User: The target is Cro repressor, with this sequence: MNLIKEAVLLAGGTSKAAKACGVSPRAVNKWVRNGRLPRTEHSGETNHAQRLSEASGGSFSAAELLRLLKASVHGEEVTRLGTDGSALNVPVQASSVEVAP

The starting antibody Fv, numbered sequentially along each chain, is: VH: QVQLVQSGAEVKKPGASVKVSCKAFGYNFTEYFIHWVRQAPGQGLEWVGWIVIAINMKKYAQKFQGRVTMTRDTSISTAYMELSRLRSDDTAVYYCARLDIFGDTGEFDVWGQGTMVTVSS VL: DIQMTQSPSSVSASVGDRVTIACRASQDIDNNLNWYQQRPGKAPQLLIYAADRLHSGVPSRFSGSGSGTDFTLTINSLQPEDFATYYCQQNKQSPLTFGGGTKLEIK

Predicted starting complex, target first:
Amino acid sequence: MNLIKEAVLLAGGTSKAAKACGVSPRAVNKWVRNGRLPRTEHSGETNHAQRLSEASGGSFSAAELLRLLKASVHGEEVTRLGTDGSALNVPVQASSVEVAP
Amino acid sequence: QVQLVQSGAEVKKPGASVKVSCKAFGYNFTEYFIHWVRQAPGQGLEWVGWIVIAINMKKYAQKFQGRVTMTRDTSISTAYMELSRLRSDDTAVYYCARLDIFGDTGEFDVWGQGTMVTVSS
Amino acid sequence: DIQMTQSPSSVSASVGDRVTIACRASQDIDNNLNWYQQRPGKAPQLLIYAADRLHSGVPSRFSGSGSGTDFTLTINSLQPEDFATYYCQQNKQSPLTFGGGTKLEIK
Repeated sequence: MNLIKEAVLLAGGTSKAAKACGVSPRAVNKWVRNGRLPRTEHSGETNHAQRLSEASGGSFSAAELLRLLKASVHGEEVTRLGTDGSALNVPVQASSVEVAP
Repeated sequence: QVQLVQSGAEVKKPGASVKVSCKAFGYNFTEYFIHWVRQAPGQGLEWVGWIVIAINMKKYAQKFQGRVTMTRDTSISTAYMELSRLRSDDTAVYYCARLDIFGDTGEFDVWGQGTMVTVSS
Repeated sequence: DIQMTQSPSSVSASVGDRVTIACRASQDIDNNLNWYQQRPGKAPQLLIYAADRLHSGVPSRFSGSGSGTDFTLTINSLQPEDFATYYCQQNKQSPLTFGGGTKLEIK
């Protein structure tokens, strides 16, 4: 599962998402497999994030989803914490904290 | 190191609410789902729901709809699960676990230590 | 919802034995299956993801196999630390669902 898969499920599944976006179910399945929307979404040529949000009954903001996905498209330069040790908005704590169940 | 640290054990009466916290360390908190999974004593694992930390996107298991609320505070890298109208069969250990929002494999690679919630009269 | 059926519910075995644990999905989940180990009083820990890929640091005596609906976790040459409960979990779609668990006990 990934962000795109869950957005598609909130929109009512692959078939409903495809209908809402005006694309084939195969295209939606490709988005899910790749974990991203097509480049045309990030160039502004398409509005699939908006269509998914609308189909979900506004369960998520299209603008927020698209911003996060745009960061992913450019995020070959954005390093996840745990690979280089630096991060924004993530507090760093000294090693293990033992908490009994 | 990468870890999730949960709040301490809670004892509640039926009809009350509980709010469990899950604080993230050592990774970019905004790049993950936080999933909540519970385990009743001597029982298996049951999925409660997830929240996407970076945005207001959430899904709850249908049996918890209307009783569970998942929130987060990115300024302190903390996720929360609140369960209301507690009943005795909500007695369980509640775990948070992370899942990469961009991955294609979808595994829980890091779990919190668990929070025991006991509901008894 | 995708139901996960795990068998057996418990197994007794000795150190050095080979054990297999089965997991069946109620519908095709491709390779979207994870295995977790839970030692008593501890959180679950990831063993295997994508049906057959070992998580970092997991000993090679653990292996996974299967696709579609039928999956197997195999432990070759059991060690004392392997006596725990094992769960399969599908991640094809929400709601995420777990098998009922298999408790591996010392004989």

Advisor: All structures and outcomes here come from a prediction model rather than measurement, so real binding may differ.

User: The first step is VH p.Thr30Leu with p.Glu31Leu. What happens?

Advisor: In CDR-H1, VH Thr30 has no stable target contact, and VH Glu31 only grazes target Thr79. The pair is predicted to bind far better and becomes the baseline. The pose shifts, with both leucines brushing target Val92 and VH Leu30 also brushing target Ser96. Such light contacts do not explain so large a change.

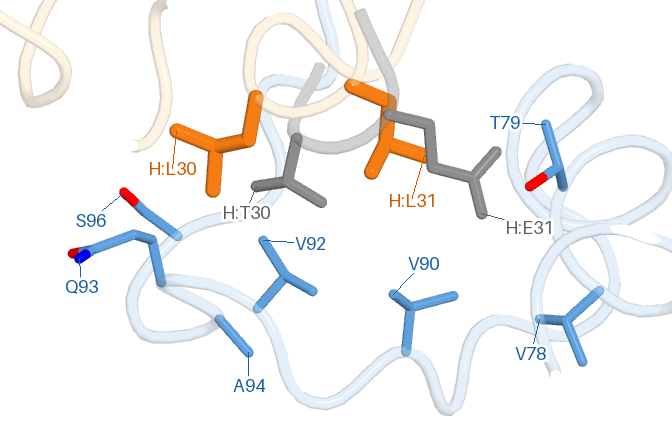
VH p.Thr30Leu and p.Glu31Leu, with old side chains gray, new ones orange, and target residues including Thr79, Val92 and Ser96 blue. Here and below, any dashes link polar atoms that lie close in one sampled model; the text follows the consensus of the predictions, so the two can differ.

User: What about VH p.Ile55Met and p.Ile101Leu with VL p.Ser94Thr?

Advisor: VH Ile55, in CDR-H2, lies against target Glu64, Leu65 and Leu68. VH Ile101, in CDR-H3, touches target Leu3 and Leu68 and shares a backbone hydrogen bond with the former. VL Ser94, in CDR-L3, hydrogen-bonds to target Glu6. Predicted binding is about the same, so the baseline stays. The methionine adds target Phe60, but the leucine loses target Leu68 and the threonine only skims target Glu6, so the effects may cancel.

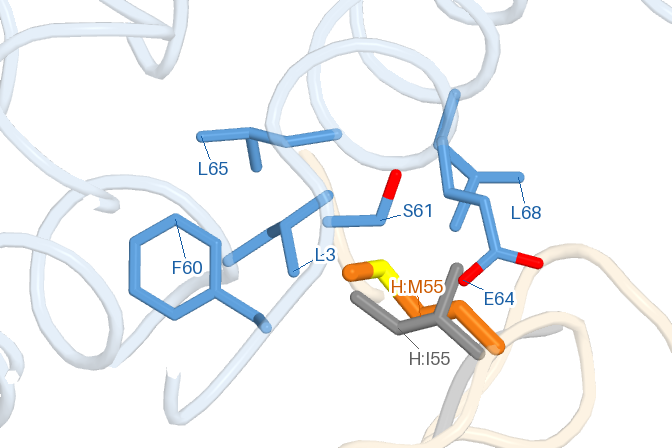
VH p.Ile55Met near target Phe60, Leu65 and Leu68, with the old binder overlaid on the new pose.

User: And VH p.Ile101Leu and p.Asp104Asn with VL p.Ser94Thr?

Advisor: VH Asp104 has no steady partner, while the other two start as just described. This is a predicted gain, and all three mutations carry forward. VH Asn104 brushes target Asn2 and Arg33, and VH Leu101 keeps its backbone bond. VL Thr94 touches target Met1, and both it and VH Trp50 hydrogen-bond to target Glu6. A better fit around the target's N-terminus may be responsible, though no mutation is isolated.

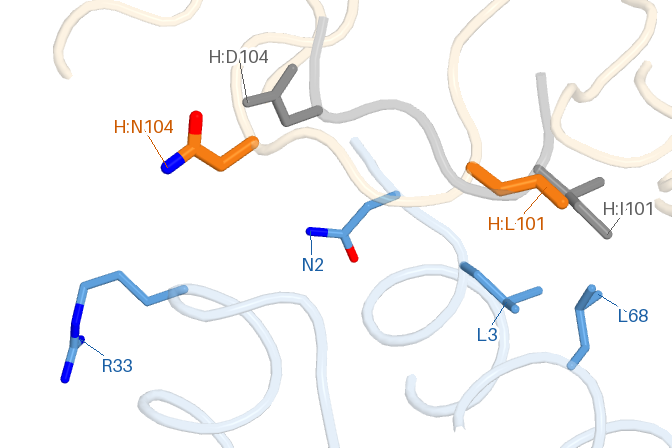
VH p.Ile101Leu and p.Asp104Asn with target Asn2, Leu3, Arg33 and Leu68.

User: How do VH p.Trp50Asn and p.Phe102Gln fare?

Advisor: VH Trp50 contacts target Met1, Glu6 and Leu10, while VH Phe102 rests on target Leu3, Leu68 and Ser72. The result is a large predicted loss, with no reliable pose to inspect. Replacing both aromatic rings with smaller amides probably removes important nonpolar packing.

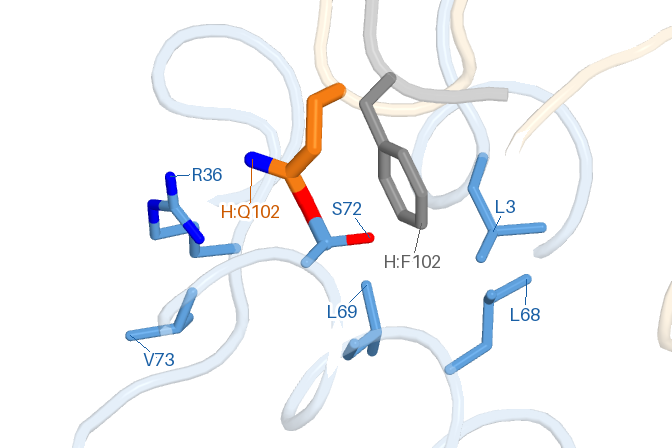
VH p.Phe102Gln near target Leu3, Leu68, Leu69 and Ser72.

User: What follows from VH p.Phe102Arg with VL p.Thr94Ser?

Advisor: VH Phe102 covers that same patch, and VL Thr94 meets target Met1 and Glu6. The variant is predicted to bind worse. The serine still bonds to target Glu6, but the arginine retains only target Ser72, and CDR-H3 loses its backbone bonds to target Asn2 and Leu3. A charged side chain probably suits the target's leucines poorly.

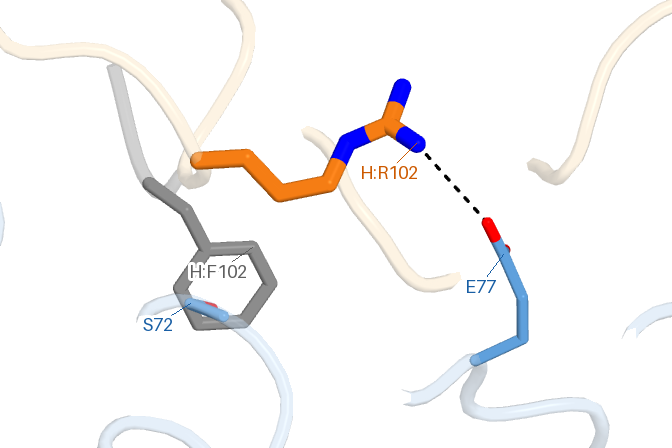
VH p.Phe102Arg beside target Ser72 and Glu77, with the old binder overlaid on the new pose.

User: Suppose the step is VH p.Tyr27Leu and p.Lys58Tyr with VL p.Asn91Trp?

Advisor: Only VL Asn91 has a steady contact, a backbone hydrogen bond with target Met1. Predicted binding is essentially unchanged, and the baseline stands. The tryptophan packs against target Met1 instead, perhaps an even trade, and neither VH position engages the target.

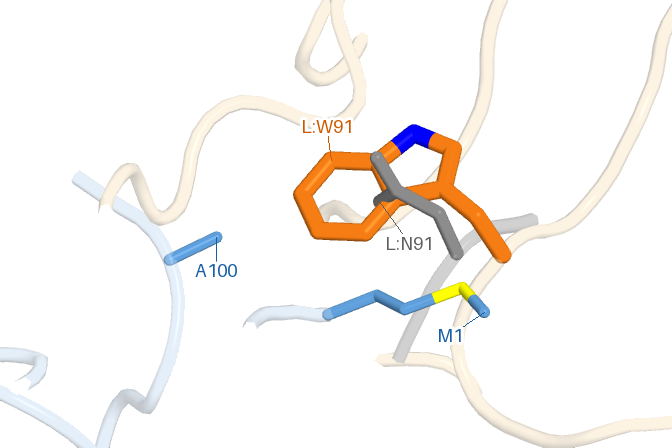
VL p.Asn91Trp with target Met1 and Ala100.

User: What do VH p.Ala54Gly, p.Ile55Met and p.Asn56His do?

Advisor: VH Ala54 touches target Leu68, VH Ile55 meets target Glu64, Leu65 and Leu68, and VH Asn56 grazes target Ser59, Phe60 and Glu64. The trio is predicted to bind better and becomes the baseline. The glycine makes little contact, but the methionine adds target Leu3 and Phe60, and the histidine hydrogen-bonds to target Glu64 through backbone and side chain. Broader packing and the added bonds plausibly work together.

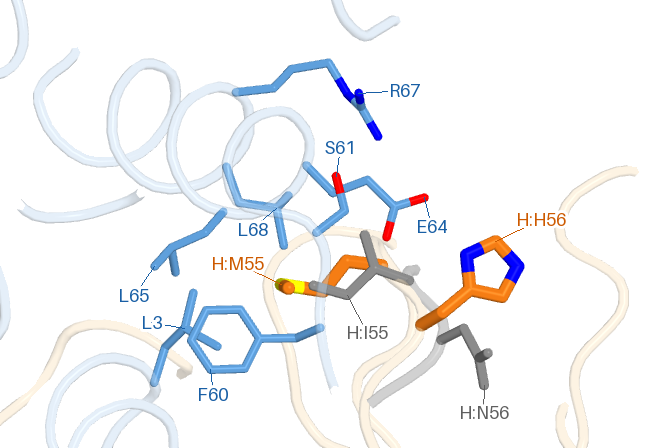
VH p.Ile55Met and p.Asn56His among target Leu3, Phe60, Glu64 and Leu68.

User: And VH p.His56Met, p.Leu101Gln and p.Phe102Asn?

Advisor: In this baseline, VH His56 bonds to target Glu64, VH Leu101 touches target Leu3 and Leu68, and VH Phe102 covers target Leu68, Leu69 and Ser72. The variant is predicted to bind far worse and cannot be placed with confidence. Likely causes are polar amides facing the target's leucines and removal of the histidine's side-chain bond.

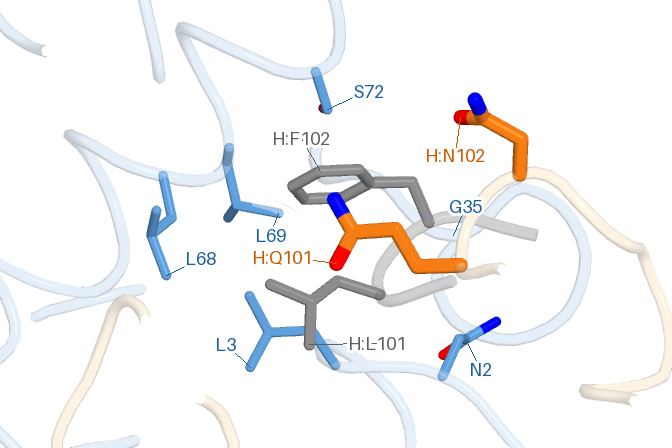
VH p.Leu101Gln and p.Phe102Asn overlaid on the earlier pose, near target Leu3, Leu68 and Ser72.

User: How about VH p.Leu99Asp, p.Leu101Ile and p.Phe102Pro?

Advisor: VH Leu99 sits against target Met1, and the other two share target Leu68. A large predicted loss follows. The aspartate hardly reaches target Met1, the proline keeps only target Ser72, and the isoleucine lacks the backbone bond to target Leu3. Charge beside methionine and a proline-constrained loop may outweigh the polar contacts gained elsewhere.

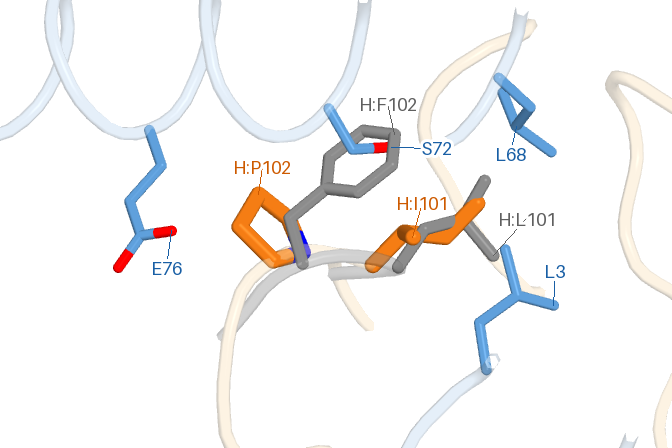
VH p.Leu101Ile and p.Phe102Pro near target Leu3, Leu68 and Ser72, with the old binder overlaid on the new pose.

User: What if VH p.Leu101Phe and p.Phe102Leu accompany VL p.Leu96Ile?

Advisor: The VH pair spans target Leu3, Leu68, Leu69 and Ser72, while VL Leu96 touches target Met1. This combination is predicted to bind worse. VL Ile96 keeps its contact and VH Phe101 adds target Ser72, but VH Leu102 loses target Leu68 and Leu69. The ring's position seems to matter beyond overall hydrophobicity.

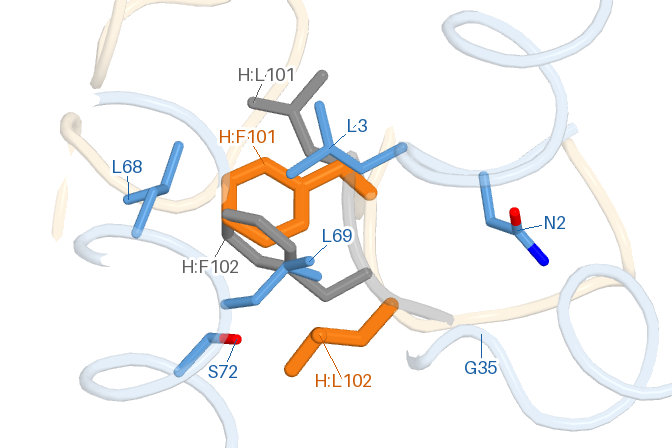
VH p.Leu101Phe and p.Phe102Leu with target Leu3, Leu68, Leu69 and Ser72.

User: What comes of VH p.Asn104Tyr with VL p.Leu96Phe?

Advisor: VH Asn104 hydrogen-bonds to the backbone of target Arg33, and VL Leu96 contacts target Met1. There is no clear predicted change, so neither mutation is kept. The tyrosine trades the bond for packing against target Val32 and Arg33, and the phenylalanine still meets target Met1. Both sites appear to have room for a ring.

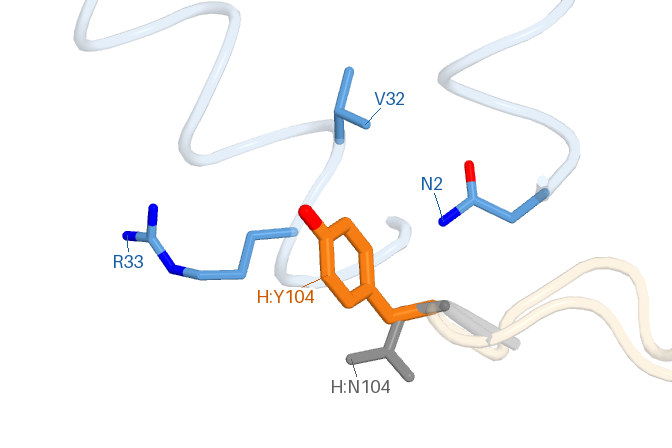
VH p.Asn104Tyr beside target Asn2, Val32 and Arg33.

User: And VH p.Leu99Tyr and p.Phe102Tyr with VL p.Lys92Gln?

Advisor: VH Leu99 touches target Met1, VH Phe102 covers target Leu68, Leu69 and Ser72, and the VL Lys92 backbone bonds to target Lys5. The step brings a predicted loss. The glutamine keeps that bond, and the tyrosines hydrogen-bond to the backbones of target Met1 and Leu68, but contact with target Leu69 disappears. The new bonds may not repay the cost of taking hydroxyls out of water.

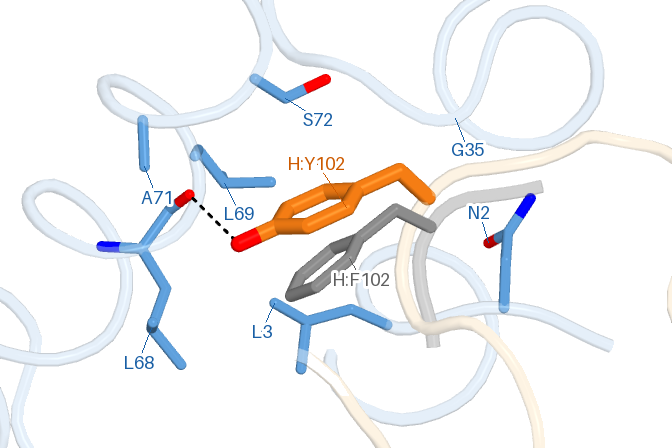
VH p.Phe102Tyr near target Leu68, Leu69 and Ser72.

User: How do VH p.Leu30Thr, p.Met55Ile and p.Phe102Arg compare?

Advisor: VH Leu30 now grazes target Leu68, VH Met55 spans target Leu3, Phe60, Glu64, Leu65 and Leu68, and VH Phe102 sits as before. The design is predicted to bind far worse. The threonine still grazes target Leu68, but the isoleucine loses target Leu3 and Phe60, and the arginine holds only target Ser72. Thinner nonpolar packing in both CDR-H2 and CDR-H3 is a likely cause.

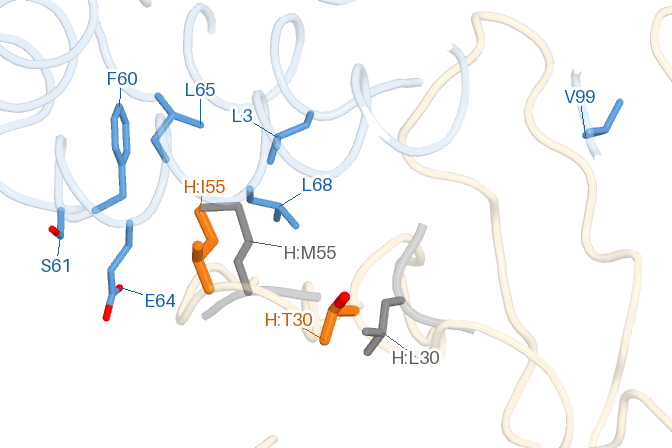
VH p.Leu30Thr and p.Met55Ile with target Leu3, Phe60, Leu68 and Val99.

User: What about VH p.Met55Ile and p.Leu101Ile with VL p.Lys92Tyr?

Advisor: Both VH residues touch target Leu3 and Leu68, and VL Lys92 bonds to target Lys5. The outcome is a predicted loss. VH Ile101 and VL Tyr92 preserve the old contacts, whereas VH Ile55 again misses target Leu3 and Phe60, suggesting that methionine's reach helps in this baseline.

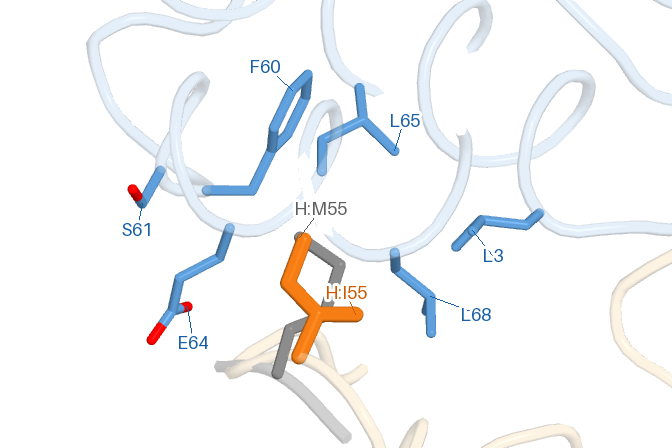
VH p.Met55Ile among target Leu3, Phe60, Leu65 and Leu68.

User: What happens with VH p.Leu30Phe, p.His35Trp and p.Val52Ser?

Advisor: VH Leu30 skims target Leu68, VH His35 contacts target Met1, and VH Val52 meets target Leu3. The predicted loss is large, and no dependable pose emerges. Tryptophan might crowd target Met1 while serine gives up nonpolar contact, but this remains conjecture.

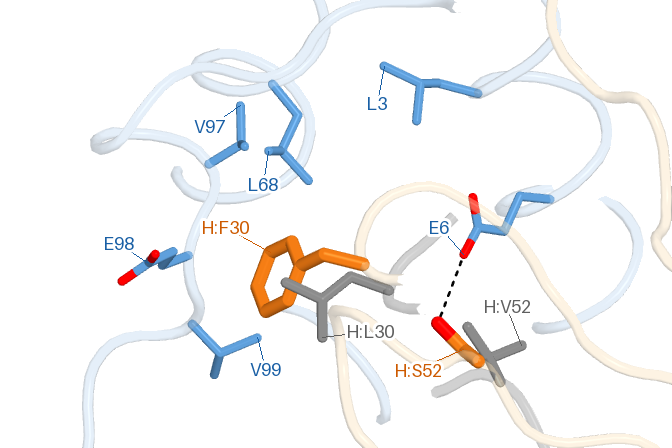
VH p.Leu30Phe and p.Val52Ser near target Leu3, Glu6 and Leu68.

User: And VH p.Met55Ile, p.His56Asp and p.Leu101Val?

Advisor: VH Met55 and Leu101 each bridge target Leu3 and Leu68, and VH His56 bonds to target Glu64. This variant is predicted to bind worse. The isoleucine keeps only target Glu64 and Leu68, the valine loses target Leu68, and the aspartate forms no bond to target Glu64. Shorter side chains and repulsion between the acids could both contribute.

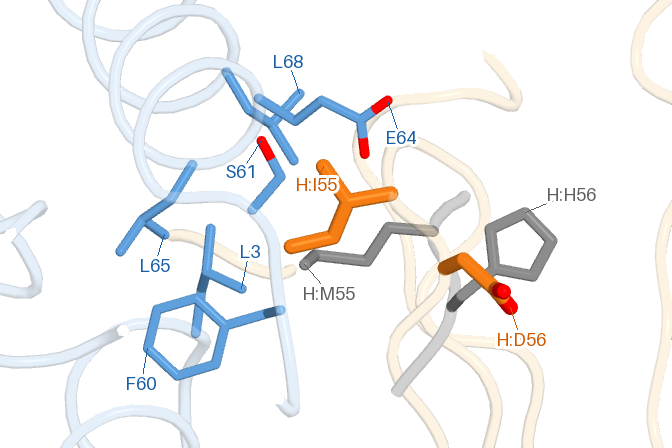
VH p.Met55Ile and p.His56Asp with target Phe60, Glu64 and Leu68.

User: Which design is best overall?

Advisor: The baseline from the seventh step, which is predicted to bind far better than the start and has a confidently modelled interface. It carries VH p.Thr30Leu, p.Glu31Leu, p.Ala54Gly, p.Ile55Met, p.Asn56His, p.Ile101Leu and p.Asp104Asn, plus VL p.Ser94Thr.

Its sequence is: VH: QVQLVQSGAEVKKPGASVKVSCKAFGYNFLLYFIHWVRQAPGQGLEWVGWIVIGMHMKKYAQKFQGRVTMTRDTSISTAYMELSRLRSDDTAVYYCARLDLFGNTGEFDVWGQGTMVTVSS VL: DIQMTQSPSSVSASVGDRVTIACRASQDIDNNLNWYQQRPGKAPQLLIYAADRLHSGVPSRFSGSGSGTDFTLTINSLQPEDFATYYCQQNKQTPLTFGGGTKLEIK

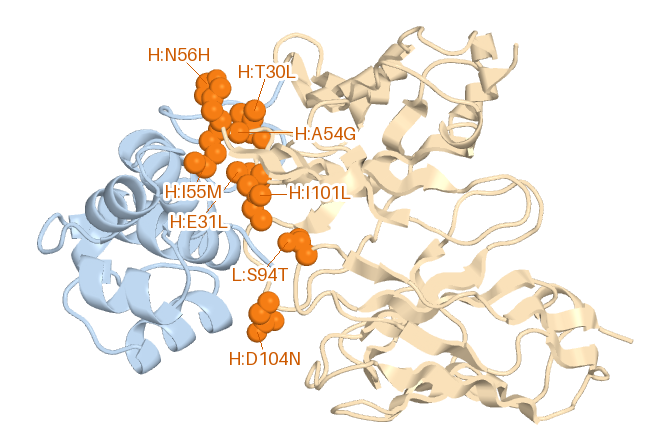
The whole final complex, with the target pale blue, the binder pale orange, and side chains that differ from the start as orange spheres.

User: What does this target want from a binder?

Advisor: The predictions favor nonpolar cover over the target's Met1 and Leu3 and its helix around Leu68. VH Phe33, His35, Trp50 and Leu99, with VL Leu96, surround target Met1. The helix appears to suit a long, flexible methionine at VH 55, a hydrogen-bond donor at VH 56 facing target Glu64, leucine at VH 101 with its backbone bonded to target Leu3, and phenylalanine at VH 102. Leucines at VH 30 and 31 are favored as a pair for unclear reasons, while VH 104 and VL 96 seem tolerant.

Because mutations come in groups, these preferences are inferences. Still, every step replacing VH Phe102 or reverting VH Met55 is a predicted loss. The predictions also argue against polar or charged replacements in the nonpolar contacts, an acid facing target Glu64, and possibly extra bulk at VH 35.